# Designing a nanobody against a TOBE domain protein

The target was a TOBE domain-containing protein from Eubacteriales, and the sequence used may be only one domain of it.

Target sequence: MKLSARNKFIGKVTDVTRGAVNGIVKIELSNGQHITSSITLEAIDDLDITVGKEVTAIIKSTSVLIGRGQLTLSARNKLSGTIIDINRGAVNAIVKVELPSNVVISSSITLEAVDELDLTVGTEVTAVVKASEVLIMA

The site under study consisted mostly of β-strands, with a few loop residues. The binder was a nanobody with three variable loops, CDR1 to CDR3, numbered here sequentially along the chain.

Starting nanobody: QVQLQESGGGLVQPGGSLRLSCAASGSVSSIVNMGWYRQAPGKQRELVAAINSGGSTNYADSVKGRFTISRDNAKNTVYLQMNSLKPEDTAVYYCTALLRGRNFLYWGQGTQVTVSS

Predicted structure:
């Protein structure tokens, strides 16, 4: 692994839908949840991404938003879970969210966001990631 | 990889106390978070308490003031001191660990705690 991303999820490609410029790749994780990635057609071809292939979804912690309560966002990836750790740094906090079946996703958000959303360990939240922020390594 | 072994569960009367232990073995130097979950019959599992590598602790509201999580770094062991136990605390208690660089929790086999007269 050459990438410093905090979130690396092994999964299986379940759908590839090719558009004009980009393709939409759906990946089933070990816990049965799906992550959607939007990458170029060139990347799909270069990585030989096909249904059934095992891939790694890579998500920077800074690309993971944390929402609380009822969310009406159009983002492709909304992953419900429970906060299990909040580690406050100088500028940001690292928030770890346990998703169903023991998968953990990390988010780096501002200290202000932690306070404004009243986030504590045990809070039920939604981790939100745009499909364009999901990289695929094959 | 880590292996987690819980101990200390049992039958106790309301108002009583128990101390759960969880010994970690294997890649213990990589542990960044340890915690306790519980699951009562017919209910979803819930986080009870957690402690990170820096010693910061967090508790579910239902157990605050009654339960205390602590760790002994020399023994790679985490403890849950459970005081003023109530019938509602009856559950299987699971120890968990999160390792650096991993995106999933490791779980112990669980230990039964039963609070009943």
């Amino acid at each position: 692994m050459k990438l410093s991303a905090r979130n690396k999820f092994i999964g299986k490609v379940t759908d590839v839908t090719r558009g004009a410029v980009n393709g939409i790749v759906k990946i089933e994780l070990s816990n049965g949840q799906h992550i959607t990635s939007s990458i170029t057609l060139e990347a799909i071809d270069d990585l030989d991404i096909t249904v059934g292939k095992e891939v790694t979804a890579i998500i920077k912690s800074t690309s993971v938003l944390i929402g609380r309560g009822q969310l009406t966002l159009s983002a492709r990836n909304k992953l419900s879970g429970t906060i299990i750790d909040i580690n406050r740094g100088a500028v940001n906090a690292i928030v770890k969210v346990e998703l169903p079946s023991n998968v953990v996703i990390s988010s780096s958000i501002t200290l202000e966001a932690v306070d404004e959303l009243d986030l504590t360990v045990g809070t039920e939240v939604t981790a939100v990631v745009k499909a364009s922020e999901v990289l695929i390594m094959a | 990889q880590v292996q987690l072994q819980e101990s200390g569960g049992g039958l106790v009367q309301p108002g009583g106390s128990l101390r759960l232990s969880c010994a970690a073995s294997g890649s213990v130097s990589s542990i960044v978070n340890m915690g306790w979950y519980r699951q009562a019959p017919g209910k979803q599992r819930e986080l009870v308490a957690a402690i990170n590598s820096g010693g910061s602790t967090n508790y579910a509201d239902s157990v605050k003031g009654r339960f205390t999580i602590s760790r002994d770094n020399a023994k790679n062991t985490v403890y849950l001191q459970m005081n003023s136990l109530k019938p509602e605390d009856t559950a299987v208690y699971y120890c968990t660990a999160l390792l650096r660089g991993r995106n999933f929790l490791y779980w112990g086999q669980g230990t039964q705690v039963t609070v009943s007269s």

Nothing described here was made or assayed, so all structures and binding effects are predictions. Each candidate was built from, and compared with, the best design up to that point, called the working design.

## Across the three loops

The first candidate carried N33→L in CDR1, G54→S in CDR2 and L98→V in CDR3. The starting design had no reliable placement on the target, so the old residues had no assignable contacts. The candidate ranked far higher and became the working design. L33 lay against target I84 and D85, S54 hydrogen-bonded to target N87, and V98 rested on target K96. Added nonpolar contact and a polar anchor may have settled the complex, though no single substitution could be credited.

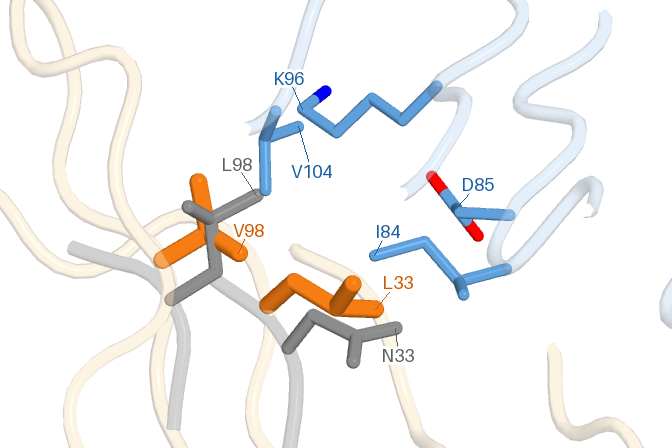
Binder L98→V and N33→L near target I84, D85, K96 and V104, with old side chains gray, new ones orange and target residues blue. Each close-up shows one of several predicted models, with close polar atoms joined by dashes; the description keeps to bonds found in a majority of the models.

The next candidate combined N52→V, N58→Q and L105→P. In CDR2, N52 had hydrogen-bonded to target D85 and N58 had touched target V121, while L105 in CDR3 had paired backbones with target N102. Predicted affinity fell sharply, and no dependable binding mode emerged. Valine has no polar side chain and proline no backbone NH, so either could have broken a hydrogen bond.

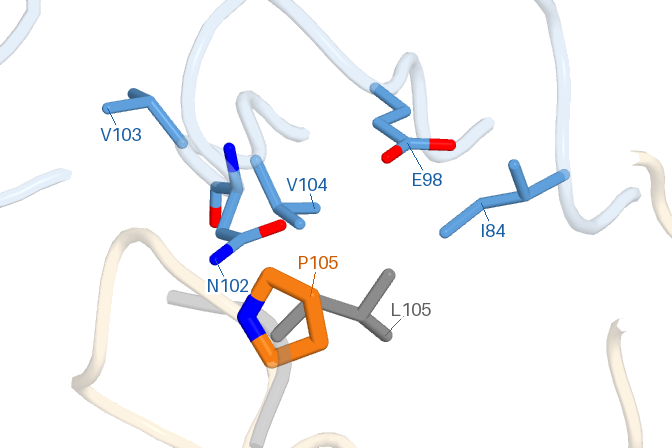
Binder L105→P, overlaid on the working design's pose, near target E98, N102 and V104.

L33→V, A50→S and S54→D followed. L33 had covered target I84 and D85, A50 in CDR2 had grazed I84, and S54 had bonded to target N87. This was a poorer predicted binder. S50 gained hydrogen bonds to D85 and the I84 backbone, and binder L47 reached target V121. However, V33 touched D85 and K96 without reaching I84, D54 only brushed N87, and binder N52 stopped packing against D85. The losses apparently outweighed the gains.

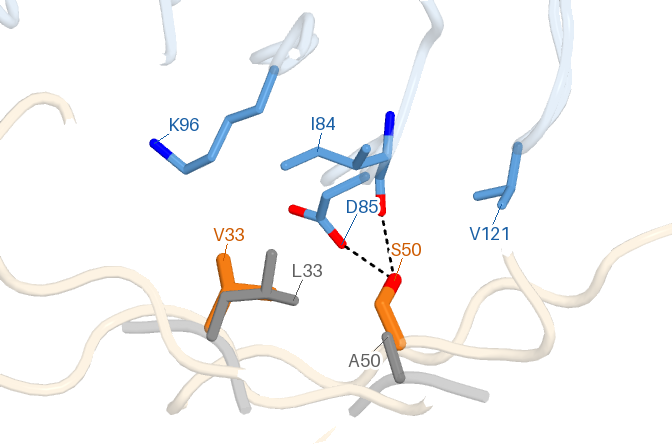
Binder L33→V and A50→S with target I84, D85, K96 and V121.

## CDR1 and its surroundings

V32→D changed a CDR1 residue that had made only glancing contact with target K96. Predicted affinity rose substantially, and the substitution joined the working design. D32 lay against K96 and formed a salt bridge with it. Pairing the lysine with an opposite charge probably explained the gain, which came even though framework Y37 lost its contacts with target E98 and framework W107 its packing against target N102.

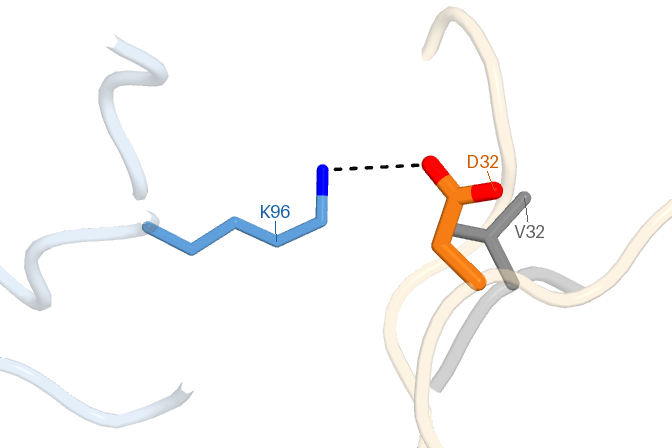
Binder V32→D beside target K96.

Then came D32→G, L33→R and N103→D. D32 had held the salt bridge, and L33 had covered target I84 and D85. In CDR3, N103 had touched target F9 and hydrogen-bonded to target N7 and the backbones of K8 and V104. The candidate was far inferior by the score and could not be placed with confidence. Glycine removed the acid, arginine brought positive charge near K96, and aspartate lacked asparagine's side-chain hydrogen-bond donor. Any of these might have been responsible.

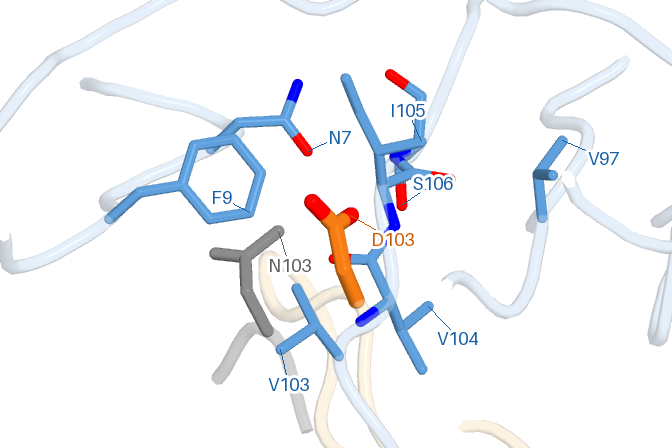
Binder N103→D, overlaid on the working design's pose, near target N7, F9 and V104.

## CDR2 and the strand from D85 to R88

Another candidate carried N52→Q, S53→H and V98→E. N52 had hydrogen-bonded to target D85 and the I86 backbone, S53 had bonded to target N87, and V98 had packed against target K96 and V104. It ranked much lower, with no well-defined complex. The larger CDR2 side chains may have fitted the strand poorly, or glutamate may have been unwelcome beside the nonpolar V104.

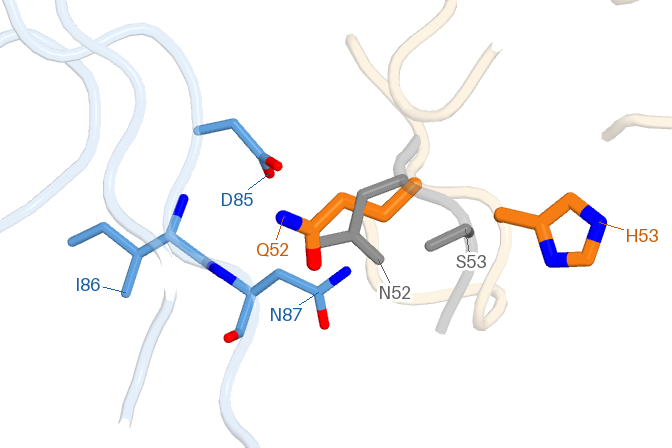
Binder N52→Q and S53→H, overlaid on the working design's pose, along target D85, I86 and N87.

S54→Y alone replaced the serine that hydrogen-bonded to target N87. Predicted affinity fell. The tyrosine leaned on N87 without bonding to it, binder S53 lost its own bond to N87, and binder N52 no longer packed against target D85. The bulky ring seemed to disturb its neighbors in the loop.

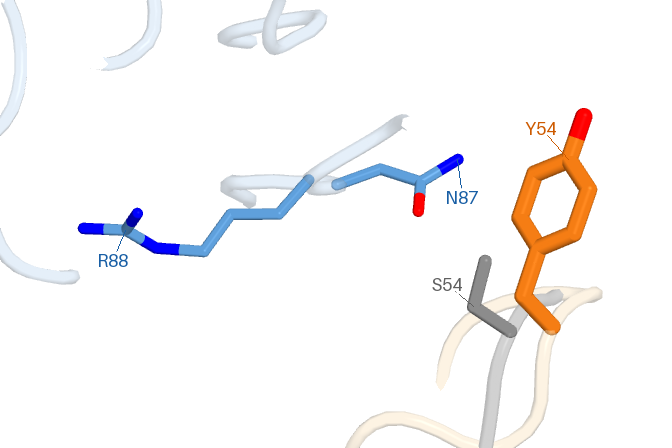
Binder S54→Y beside target N87 and R88.

N52→L altered the asparagine that lay against target D85 and N87 and bonded to D85 and the I86 backbone. The result was a much poorer predicted binder whose position on the target was uncertain. Leucine is similar in size to asparagine, but its side chain cannot form hydrogen bonds, which suggested that the amide mattered more than filling the space.

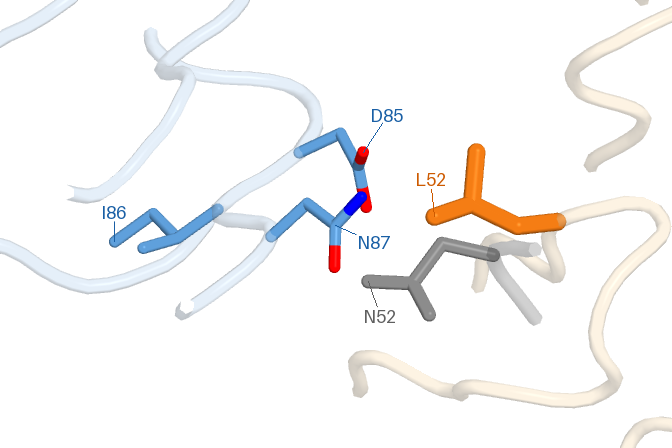
Binder N52→L with target D85, I86 and N87.

S54→R put a long, positive side chain in place of the serine bonded to target N87. The candidate ranked lower. Arginine kept a hydrogen bond to N87, packed against it and also bonded to the backbone of target R88, so the contacts did not explain the decline. Immobilizing a flexible side chain, or placing its charge near R88, might have carried a cost.

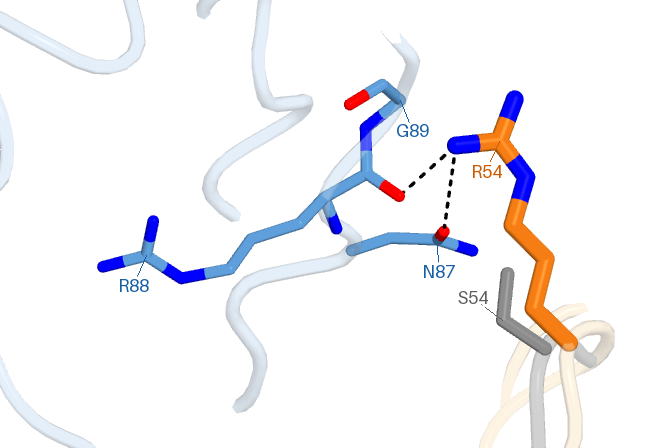
Binder S54→R beside target N87, R88 and G89.

## CDR3 and the surface around N7 and N102

S54→G, N103→D and L105→D were tried together. S54 had bonded to target N87, N103 to target N7, K8 and V104, and L105 to the backbone of target N102. Predicted affinity dropped steeply, and the model offered no trustworthy placement. The set removed a hydroxyl and an amide while adding negative charge near target E98, and these effects could not be separated.

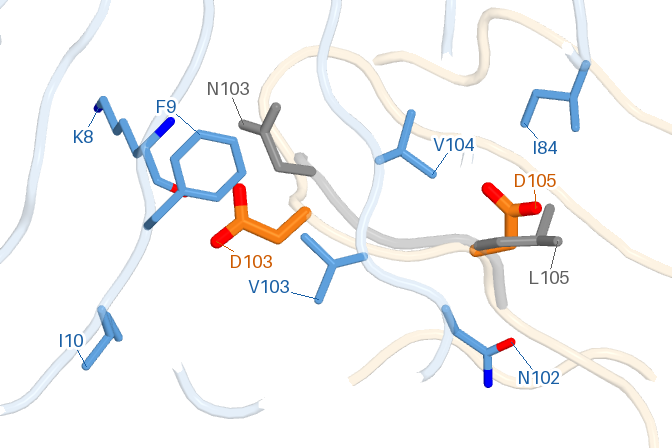
Binder N103→D and L105→D, overlaid on the working design's pose, near target K8, F9, N102 and V104.

The following candidate combined N52→D, N103→L and L105→P. N52 had bonded to target D85 and I86, N103 to target N7, K8 and V104, and L105 to target N102. It was greatly inferior by the score, again without a reliable complex. Each change had a plausible cost: D52 would face the like-charged D85, L103 had no side-chain amide, and P105 could hinder backbone pairing.

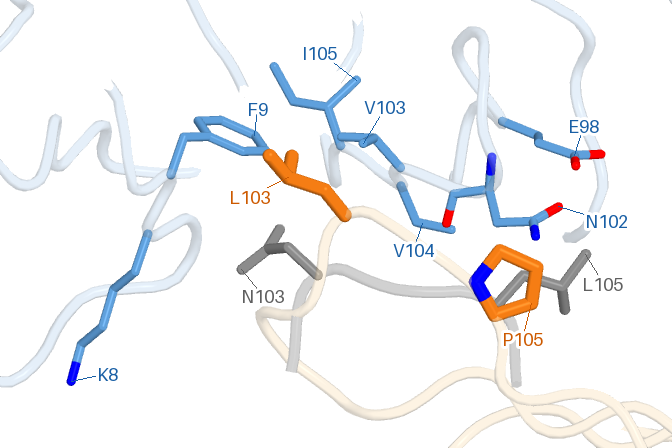
Binder N103→L and L105→P, overlaid on the working design's pose, near target K8, F9, N102 and V104.

L33→F, S53→G and N103→F came next. L33 had covered target I84 and D85, S53 had bonded to target N87, and N103 had bonded to target N7, K8 and V104. This candidate ranked far lower. F33 touched the same residues as leucine, but G53 made no consistent contact. F103 spread over target R6 through F9 and kept the backbone pairing with V104, while losing the side-chain hydrogen bonds. Broader packing apparently did not make up for the missing polar contacts.

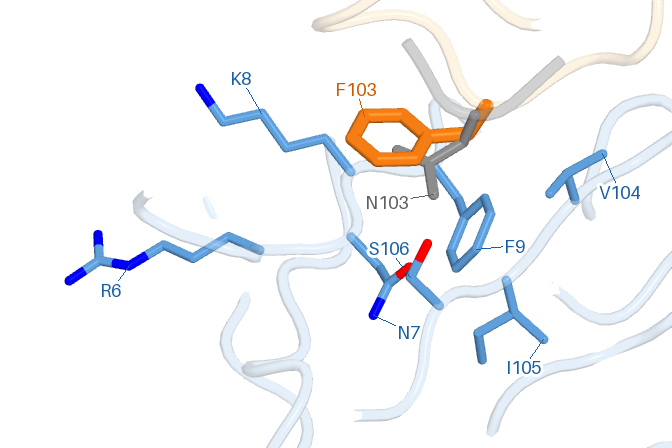
Binder N103→F with target R6, N7, K8, F9 and V104.

L105→D alone changed the leucine that rested on target N102 and paired backbones with it. Predicted affinity fell by a wide margin. The aspartate preserved both interactions and also touched target V104, but its carboxylate sat close to target E98. Repulsion between the acids was the likely cause, perhaps with a cost for partly burying the charge.

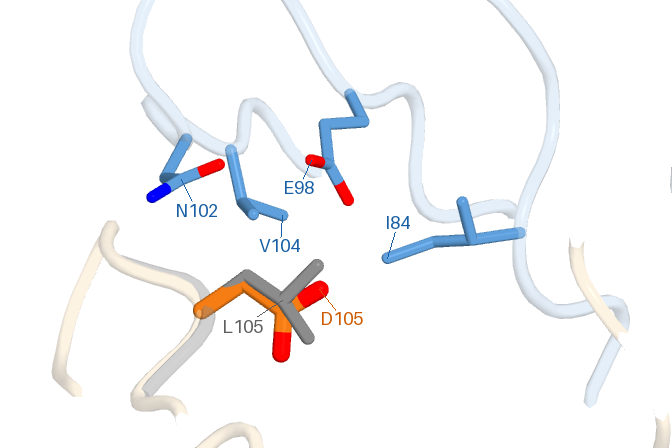
Binder L105→D with target I84, E98, N102 and V104.

N103→I, F104→I and L105→T changed consecutive CDR3 residues. N103 had bonded to target N7, K8 and V104, while F104 and L105 had both lain against target N102. The candidate was a far poorer predicted binder, and its binding mode was unresolved. Loss of the amide, or reduced packing from the smaller side chains at 104 and 105, could have contributed.

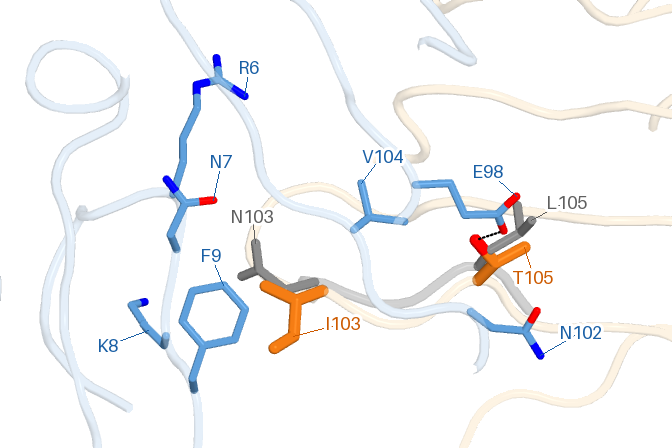
Binder N103→I and L105→T near target N7, K8, F9, N102 and V104.

N103→I was also tried by itself, replacing the amide that bonded to target N7 and the K8 and V104 backbones. It ranked much lower. Isoleucine packed against target N7, K8 and F9 and retained the backbone pairing with V104, but the side-chain hydrogen bonds disappeared. Binder F104 shifted to target V103, and both F104 and L105 stopped packing against target N102. The asparagine therefore seemed both to grip the target and to position the loop, consistent with the low ranking of every candidate that replaced it.

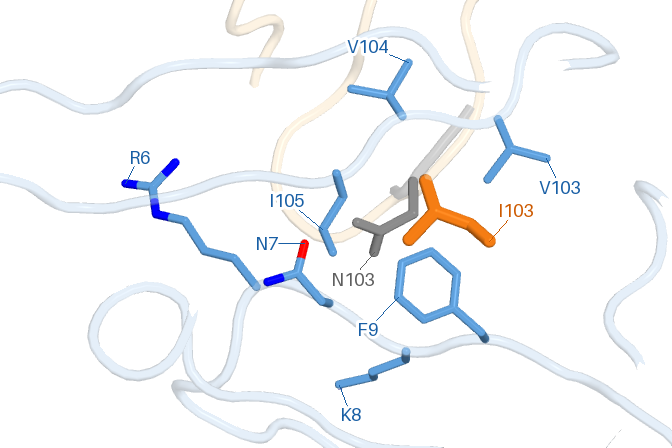
Binder N103→I with target N7, K8, F9, V103 and V104.

## The interface as a whole

The best design overall carried V32→D, N33→L, G54→S and L98→V. It ranked far above the start and had a confidently modelled interface.

Final nanobody: QVQLQESGGGLVQPGGSLRLSCAASGSVSSIDLMGWYRQAPGKQRELVAAINSSGSTNYADSVKGRFTISRDNAKNTVYLQMNSLKPEDTAVYYCTAVLRGRNFLYWGQGTQVTVSS

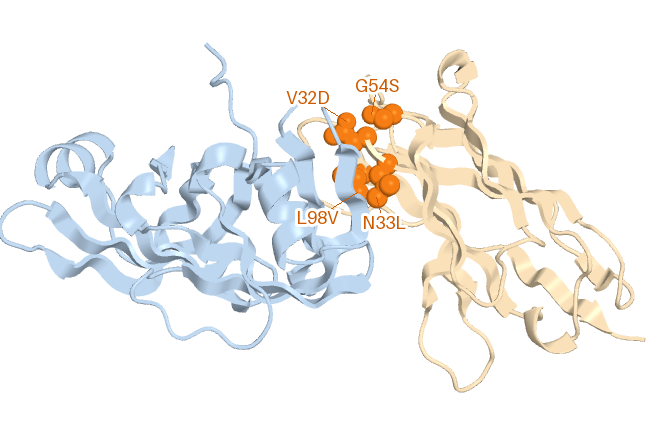
The final complex, with the target pale blue, the binder pale orange and side chains that differ from the start as orange spheres.

The predictions favored an acid at binder position 32, opposite target K96, and asparagines at 52 and 103. N52 bonded to target D85 and the I86 backbone, and N103 to target N7 and the K8 and V104 backbones. At 54, a small neutral serine facing target N87 was preferred to tyrosine or arginine. At 105, leucine was favored over an acid, and its backbone paired with target N102.

Other preferences were less certain because they were never tested singly: L33 against target I84 and D85, S53 at target N87, N58 at target V121, V98 against target K96 and V104, and F104 at target N102. Framework W107, which hydrogen-bonded to N102, was never varied.

The predictions argued against nonpolar replacements for N52 or N103, bulky side chains at 54, negative charge near target E98 and, more tentatively, proline at 105. Matching the charges and hydrogen-bonding groups of this surface appeared to matter more than adding contact with it.